# Design review: a nanobody against muconolactone Delta-isomerase

The target was muconolactone Delta-isomerase from the Terrabacteria group.

Target sequence: MEFLVRTENLLPPDTPDETREQLRTGERERARQLREAGILKRLWRVPGRNATVGLYEADDPAALHDALASLPMWKWMDVSVETLATHPQEK

Starting nanobody, numbered sequentially along the chain: QLQLVESGGGLVQAGGSMRLSCAASGSISDAFMGWHRQAPGKQRELVAAILLGATNYDDSVKGRFTISRDNTKNTVYLQMNSLKVEDTAVYYCARSDYGPPPPKYWGQGTQVTVSS

Predicted structure:
């Protein structure tokens, strides 16, 4: 199943710089692992916002949730999810 | 210090099957685990990976190899079916955490030899 996931990062602005950098580094590496495992297919930045849009592939919504919850910044993410199906014109 | 120990390699005829095991000294439940292989004269390459129940395979092994894990035994498996001579390599188990590549933890490797 494919999912379109919008994430806004709500990390508090007063987070110490060192903590912010550690979270960003770990986030990048887990995202790379999710991509290598075939879960994360594509990422876009949303211009003007601290937000991303991602195309994910998972067996079901629970598997998607586990992938998102494994991200180091999970507890500060505002997440919305749309389930997608293959459009007949894409065959 | 995390240790990874591969076992199950050996000699097998083409068309045969073999199962590799990778025992970890600690929990693997949330780790990115992978099997890599290195054929003579070639670079080490990722063959199969598992993260949070999701799996991915190199195109050369899709439909023939299956990666799995048992979190209660801290063990990762590679089931290899329909083996070909070109599958001959040293197979390595690897673990990645939140650090950058390459994987920080590697096993010693196990030889797989496929004879025609």
């Amino acid at each position: 199943m494919e999912f379109l996931v919008r994430t806004e990062n709500l990390l508090p602005p007063d987070t110490p710089d060192e903590t912010r950098e550690q979270l960003r580094t770990g986030e990048r590496e887990r995202a790379r692992q999710l991509r290598e495992a075939g879960i994360l297919k594509r990422l876009w930045r949303v211009p003007g916002r601290n937000a991303t849009v991602g195309l994910y592939e998972a067996d079901d919504p629970a598997a998607l949730h586990d992938a998102l919850a494994s991200l180091p910044m999970w507890k500060w993410m505002d997440v919305s999810v749309e389930t997608l199906a293959t459009h007949p014109q894409e065959k | 210090q995390l240790q990874l120990v591969e076992s199950g390699g050996g000699l097998v005829q083409a068309g045969g099957s073999m199962r590799l095991s990778c025992a970890a000294s600690g929990s693997i439940s949330d780790a990115f685990m992978g099997w890599h292989r290195q054929a003579p004269g070639k670079q080490r390459e990722l063959v199969a990976a598992i993260l949070l129940g999701a799996t991915n395979y190199d195109d050369s092994v899709k439909g023939r190899f299956t990666i799995s894990r048992d979190n209660t035994k801290n063990t990762v498996y590679l089931q290899m079916n329909s083996l070909k001579v070109e599958d001959t390599a040293v197979y390595y188990c690897a673990r990645s955490d939140y650090g950058p590549p390459p994987p920080k933890y590697w096993g010693q490797g196990t030889q797989v030899t496929v004879s025609s």

All complexes described here were modelled, so both structures and binding outcomes are predictions, not measurements.

## G99W and P103E

The first candidate combined G99W and P103E in the binder's CDR3, and the modelled interface improved greatly. Gly99 had only grazed target Glu29, whereas Trp99 lay against target Gln22, Leu23 and Pro72. Position 103 made no lasting contact before or after.

Nearby, binder Ser96 gained a backbone hydrogen bond to target Gln33, while binder Tyr98 lost its bond to the backbone of target Ser70. Burial of the large indole ring was a plausible source of the gain, though the mutations were not separated. Both were carried forward in the new running best.

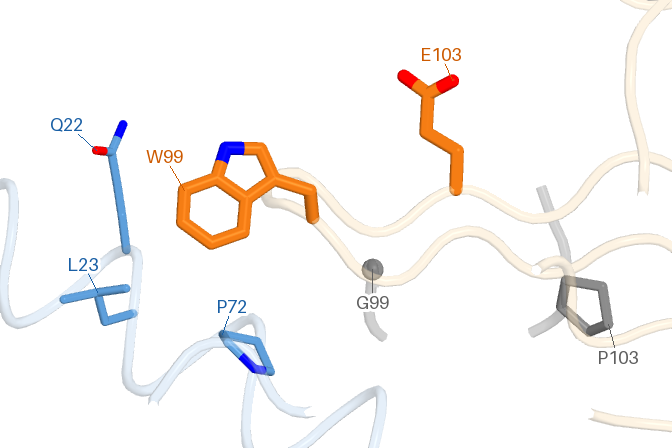
G99W and P103E with target Gln22, Leu23 and Pro72, showing old side chains in gray, new ones in orange and target residues in blue. Only one of the repeated predictions is pictured each time, with dashes for its possible hydrogen bonds; the description keeps to bonds found in a majority of the models.

## L51K and S96T

The predicted effect of L51K with S96T was strongly negative. In CDR2, Leu51 had rested on target Gln33, Leu34 and Ala37, and binder Ser96 had made the backbone bond to Gln33. The candidate could not be placed reliably. A charge on that largely nonpolar patch may have been costly, but the threonine could also have contributed.

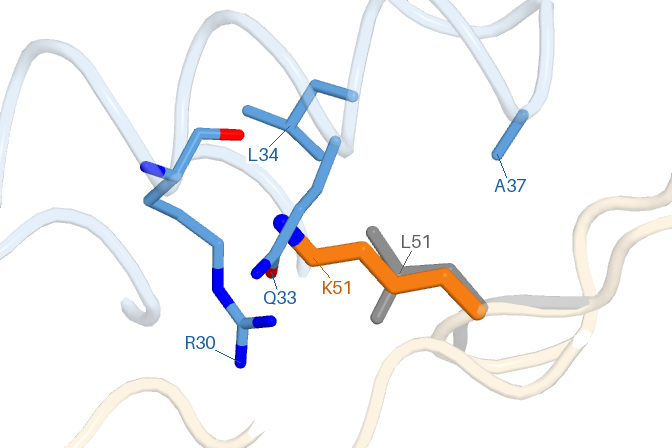
L51K beside target Arg30, Gln33, Leu34 and Ala37.

## A49R and Y98W

With A49R and Y98W, the nanobody was expected to be a much weaker binder. Its Ala49 had sat at the edge of target Glu36, and its Tyr98 against target Glu29, Arg30 and Pro72. Both replacements added bulk, so crowding was possible, but no dependable complex emerged to show it.

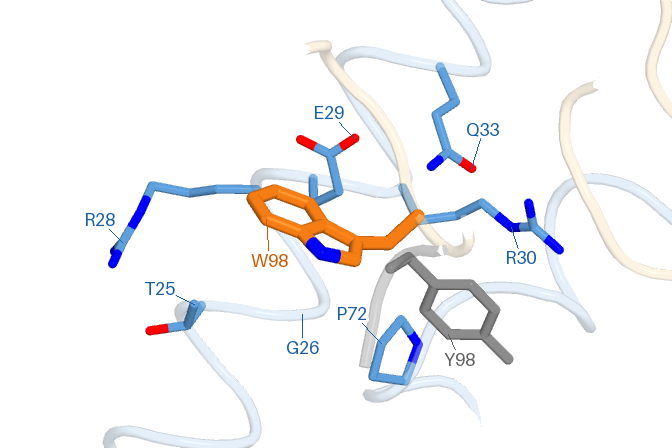
Y98W with target residues including Glu29, Arg30 and Pro72.

## P101E

P101E alone had a positive predicted effect. Neither proline nor glutamate at this CDR3 position held a steady contact, so direct interactions did not explain the gain. Binder Tyr98 recovered its hydrogen bond to the backbone of target Ser70, and binder Pro100 traded packing against target Gln22 and Thr25 for a backbone bond to Gln22. Binder Asp30 lost its backbone bond to target Arg30.

Removing a rigid proline may have let the loop settle differently. The mutation joined G99W and P103E in the running best.

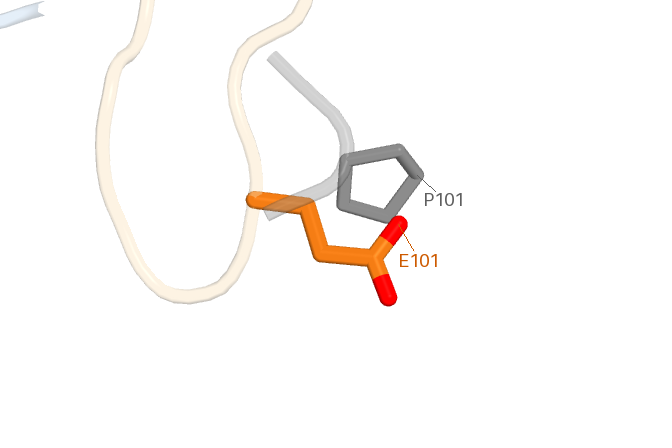
P101E, with no target residue near enough to be drawn.

## F32R and P102G

The modelled interface deteriorated sharply with F32R and P102G. In CDR1, Phe32 had covered target Gln33 and Glu36, while Pro102 in CDR3 had met target Thr25 and Glu29. No convincing binding arrangement remained. Loss of the aromatic ring, a looser CDR3 or both could have been responsible.

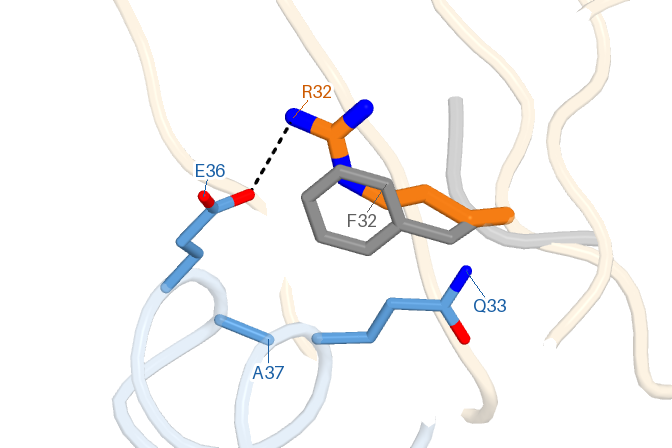
F32R near target Gln33, Glu36 and Ala37.

## L51V

L51V was predicted to give a far weaker binder. In the running best, Leu51 nestled among target Arg30, Gln33, Leu34 and Ala37; with valine, the nanobody's placement became uncertain. Valine is also hydrophobic, but it is shorter and branches nearer the backbone, suggesting that reach and shape mattered here.

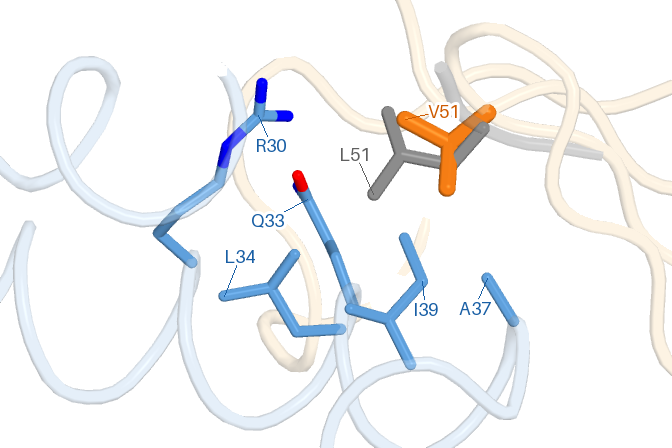
L51V among target Arg30, Gln33, Leu34, Ala37 and Ile39.

## S96D and P102W

Together, S96D and P102W had a negative predicted effect. Binder Asp96 kept the backbone bond to target Gln33 and added a salt bridge to target Arg32, but also approached the like charge of target Glu29. Binder Trp102 touched and hydrogen-bonded to Glu29, without proline's contact with target Thr25. Repulsion or lost packing may have outweighed the new polar interactions.

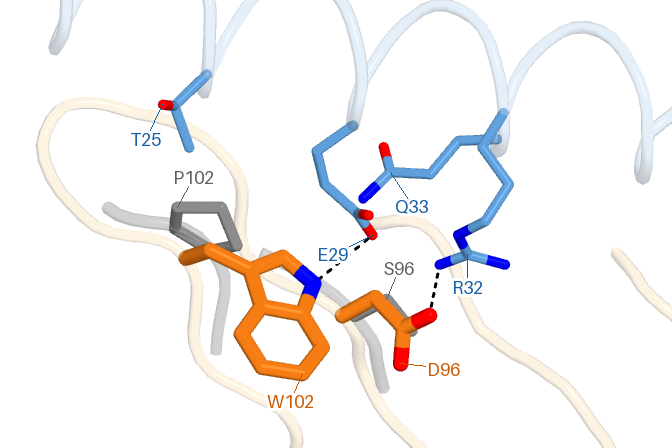
S96D and P102W with target Thr25, Glu29, Arg32 and Gln33.

## F32D

F32D caused the modelled interface to deteriorate severely. The binder lost the ring that had lain over target Gln33 and Glu36, and no trustworthy pose was found. Aspartate offers little packing surface and would probably be repelled by Glu36.

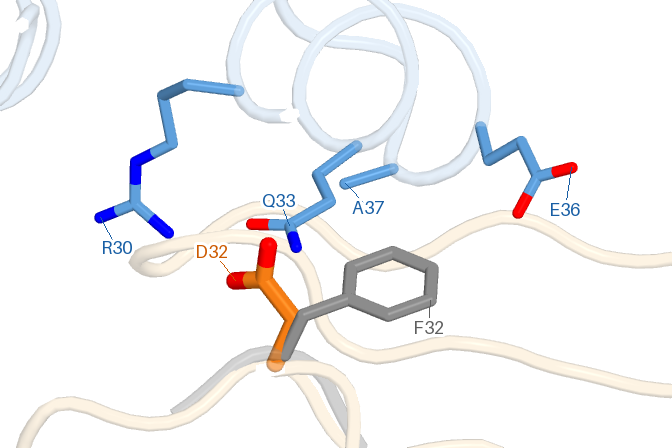
F32D beside target Arg30, Gln33, Glu36 and Ala37.

## Y98T

The Y98T candidate was expected to bind much more weakly. Its Thr98 still met target Glu29 and Arg30 and added Gly26, but lacked tyrosine's contact with target Pro72 and bond to the Ser70 backbone. Binder Trp99 also lost Pro72, suggesting that shortening one side chain disturbed its neighbour's fit.

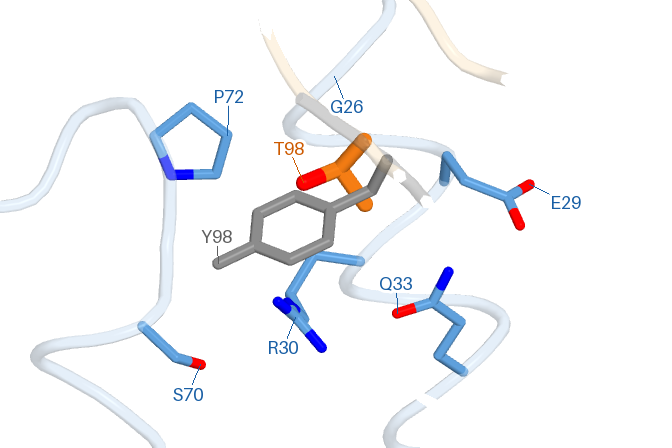
Y98T with target Gly26, Glu29, Arg30, Ser70 and Pro72.

## F32Y

For F32Y, the predicted effect was negative. Binder Tyr32 preserved the packing against target Gln33 and Glu36 and added a hydrogen bond to Glu36, while binder Asn56 lost touch with target Gly38. These contacts did not clearly explain the decline; the new bond may not have repaid the cost of stripping water from the hydroxyl.

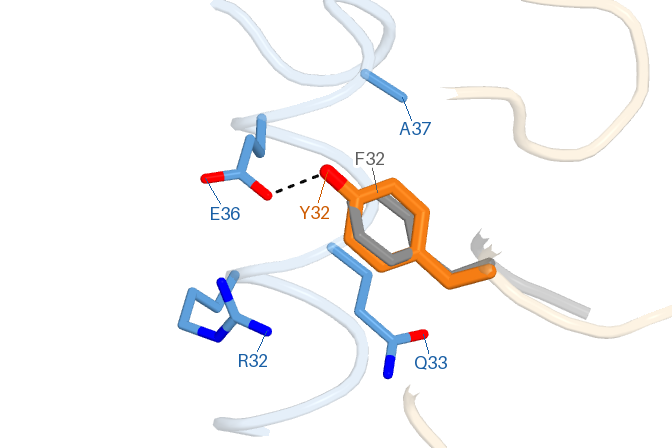
F32Y near target Arg32, Gln33, Glu36 and Ala37.

## W99G and E101P

W99G and E101P restored two starting residues, and the modelled interface deteriorated greatly. Binder Gly99 replaced none of tryptophan's contacts with target Gln22, Leu23 and Pro72, and position 101 still had no steady partner. Binder Tyr98 again lost its bond to target Ser70. Only P103E remained of the earlier mutations, so it could not sustain their combined gain by itself.

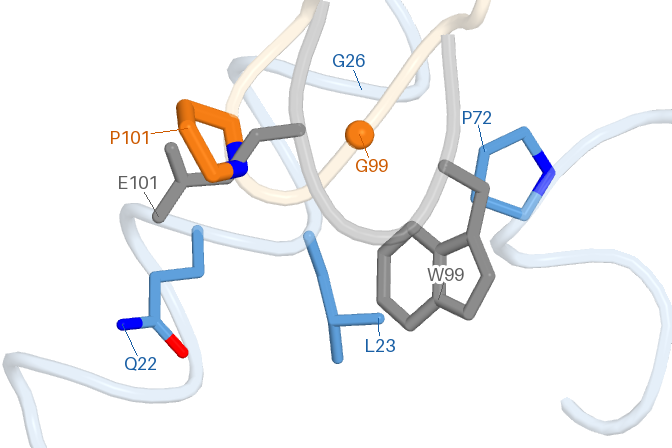
W99G and E101P with target Gln22, Leu23, Gly26 and Pro72.

## D30Q and Y98E

A far weaker binder was predicted for D30Q with Y98E. Binder Gln30 made a backbone bond to target Arg30, which aspartate had only brushed. Binder Glu98 formed a salt bridge with the same arginine but gave up target Pro72 and Ser70, and binder Leu52 left target Ala67. The added polar contacts apparently could not offset these losses.

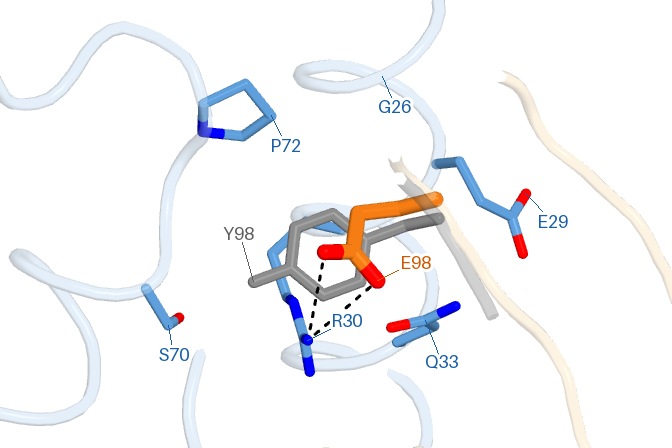
Y98E beside target Gly26, Glu29, Arg30, Ser70 and Pro72.

## L52F and Y98L

Combining L52F and Y98L had a large negative predicted effect. Binder Leu52 had leaned on target Ala67, and binder Tyr98 had spanned target Glu29, Arg30, Ser70 and Pro72. The candidate had no well-defined position on the target. Leucine lacks tyrosine's reach and hydroxyl, and phenylalanine might have crowded Ala67, but neither explanation was isolated.

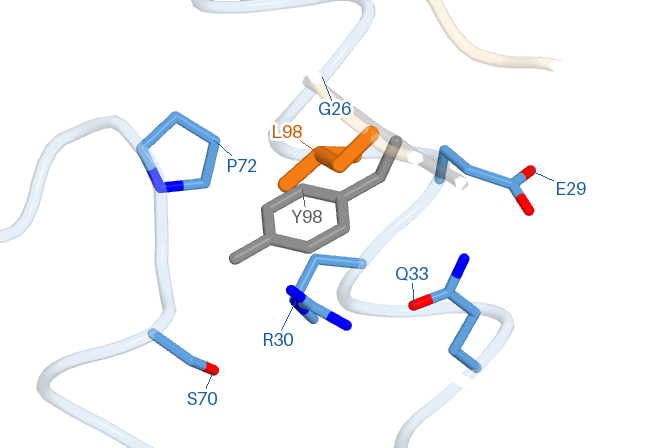
Y98L near target Glu29, Arg30, Ser70 and Pro72.

## F32V

With F32V, the modelled interface deteriorated markedly, and the complex could not be modelled with confidence. Valine kept the binder's position 32 nonpolar but was probably too small to cover target Gln33 and Glu36 as the flat phenyl ring had.

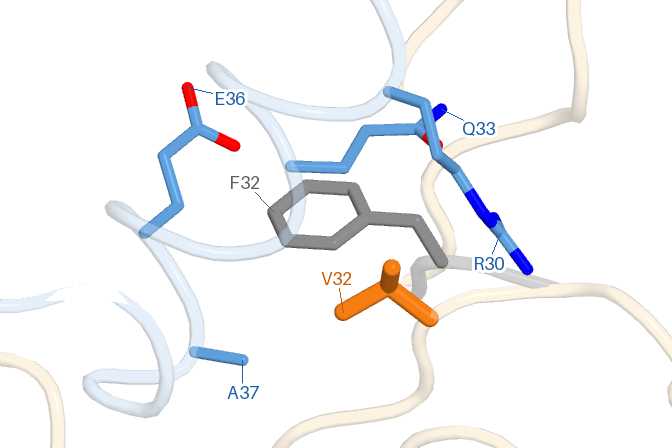
F32V with target Arg30, Gln33, Glu36 and Ala37.

## L52R and D97H

The candidate carrying L52R and D97H was expected to be a much weaker binder. Binder Leu52 had contacted target Ala67, whereas binder Asp97 had only skimmed target Glu29 and Gln33. No reliable arrangement was obtained. Arginine may have suited the small nonpolar contact poorly, or Asp97 may have helped shape CDR3.

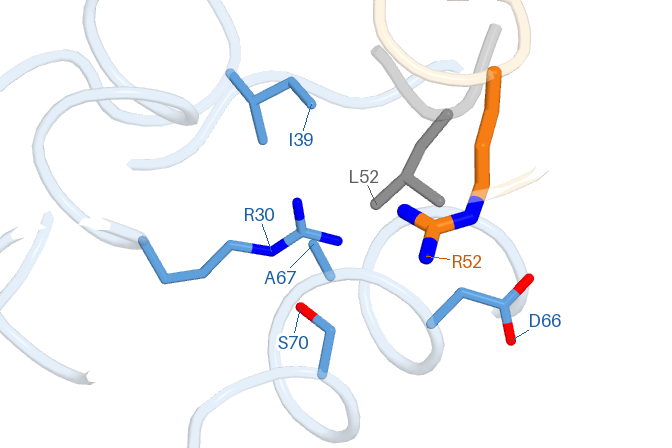
L52R near target Arg30, Ile39, Asp66, Ala67 and Ser70.

## W99M and P102K

The predicted effect of W99M with P102K was strongly negative. Binder Met99 retained target Leu23 and Pro72 but exchanged Gln22 for Gly26. Binder Lys102 formed a salt bridge with target Glu29, yet lost target Thr25 and lay near the positive charge of target Arg32.

Hydrogen bonds from binder Tyr98 to target Ser70 and from binder Pro100 to target Gln22 also disappeared. As with binder Asp96, a charge that paired with one residue of this target helix probably faced repulsion from another.

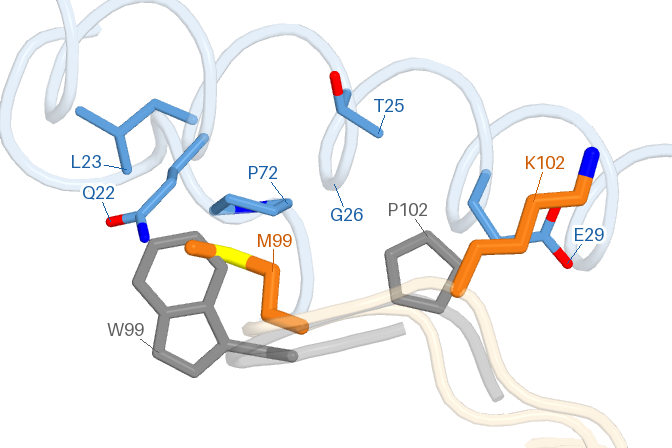
W99M and P102K with target Gln22, Leu23, Thr25, Gly26, Glu29 and Pro72.

## F32K

F32K was predicted to weaken binding greatly. Lysine could in principle have paired with target Glu36, but the nanobody found no credible fit. Acidic, basic and small nonpolar replacements had all fared far worse than phenylalanine, and tyrosine less badly, which pointed to a need for an aromatic face.

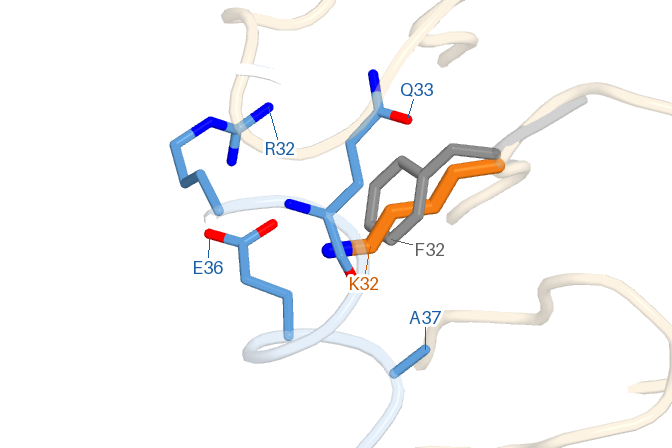
F32K beside target Arg32, Gln33, Glu36 and Ala37.

## L51I

The modelled interface deteriorated sharply with L51I. Binder Ile51 kept target Arg30 and Ala37 but no longer reached Gln33 or Leu34. Isoleucine matches leucine in size while branching near the backbone as valine does, so both results suggested that this patch favored leucine's particular shape.

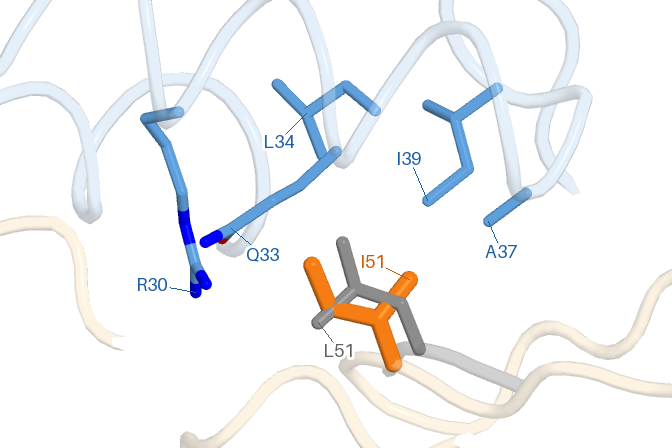
L51I among target Arg30, Gln33, Leu34, Ala37 and Ile39.

## Y98W and P102S

Y98W with P102S had a negative predicted effect. Binder Trp98 reproduced tyrosine's contacts, including the bond to the backbone of target Ser70. Binder Ser102 kept target Glu29 but lost Thr25, and binder Asn56 lost target Gly38. Reduced packing or a more flexible loop may have outweighed the departure of binder Lys104 from the like-charged target Arg32, although neither mutation could be singled out.

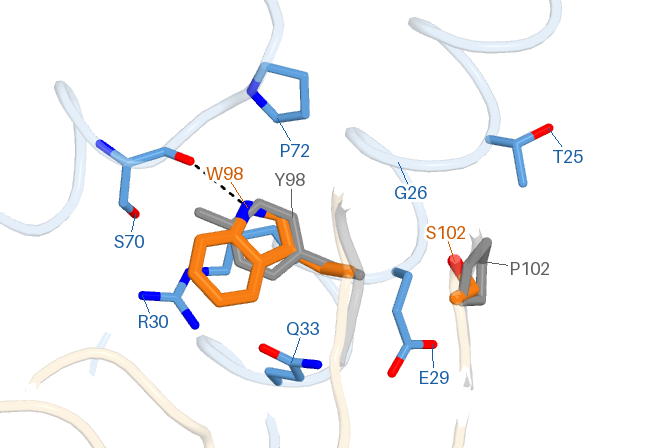
Y98W and P102S with target Thr25, Glu29, Arg30, Ser70 and Pro72.

## The overall best: G99W, P101E and P103E

The best design carried G99W, P101E and P103E. It was expected to be a much stronger binder than the starting nanobody, with moderate confidence in its modelled interface.

Final sequence: QLQLVESGGGLVQAGGSMRLSCAASGSISDAFMGWHRQAPGKQRELVAAILLGATNYDDSVKGRFTISRDNTKNTVYLQMNSLKVEDTAVYYCARSDYWPEPEKYWGQGTQVTVSS

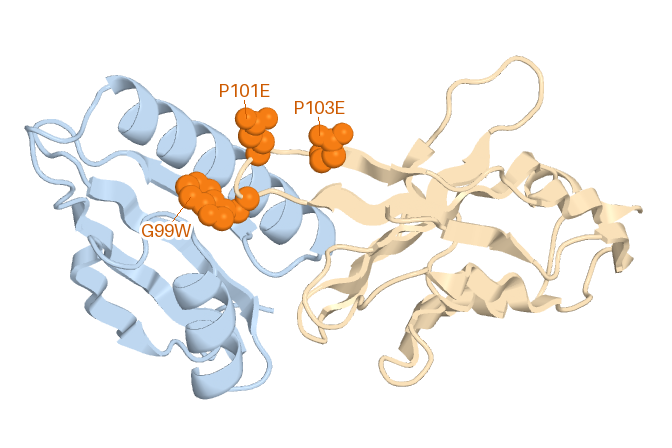
The whole final complex, with the target pale blue, the binder pale orange and the side chains from G99W, P101E and P103E as orange spheres.

## What the predictions favor against this target

The predictions favored close-fitting aromatic and nonpolar side chains along the target helix from Gln22 to Ala37. In the binder's CDR3, that meant tryptophan at 99 against target Gln22, Leu23 and Pro72, and tyrosine at 98, long enough to reach Pro72 and bond to the target's Ser70 backbone. Glutamate was preferred to proline at 101, probably through loop shape. Every candidate replacing binder Ser96 or Pro102 fared worse, though always with a second mutation present.

Farther along the helix, the models favored binder Phe32 over target Gln33 and Glu36, and binder Leu51 against target Arg30, Gln33, Leu34 and Ala37. Binder Leu52 covered target Ala67, while binder Leu46, Ala54 and Asn56 made supporting contacts that were never varied.

The changes to avoid were nonaromatic residues at binder positions 32 and 98, branching near the backbone at 51, and probably new charges close to both target Glu29 and Arg32. An added salt bridge or hydrogen bond was no guarantee of stronger predicted binding, especially where existing packing was lost.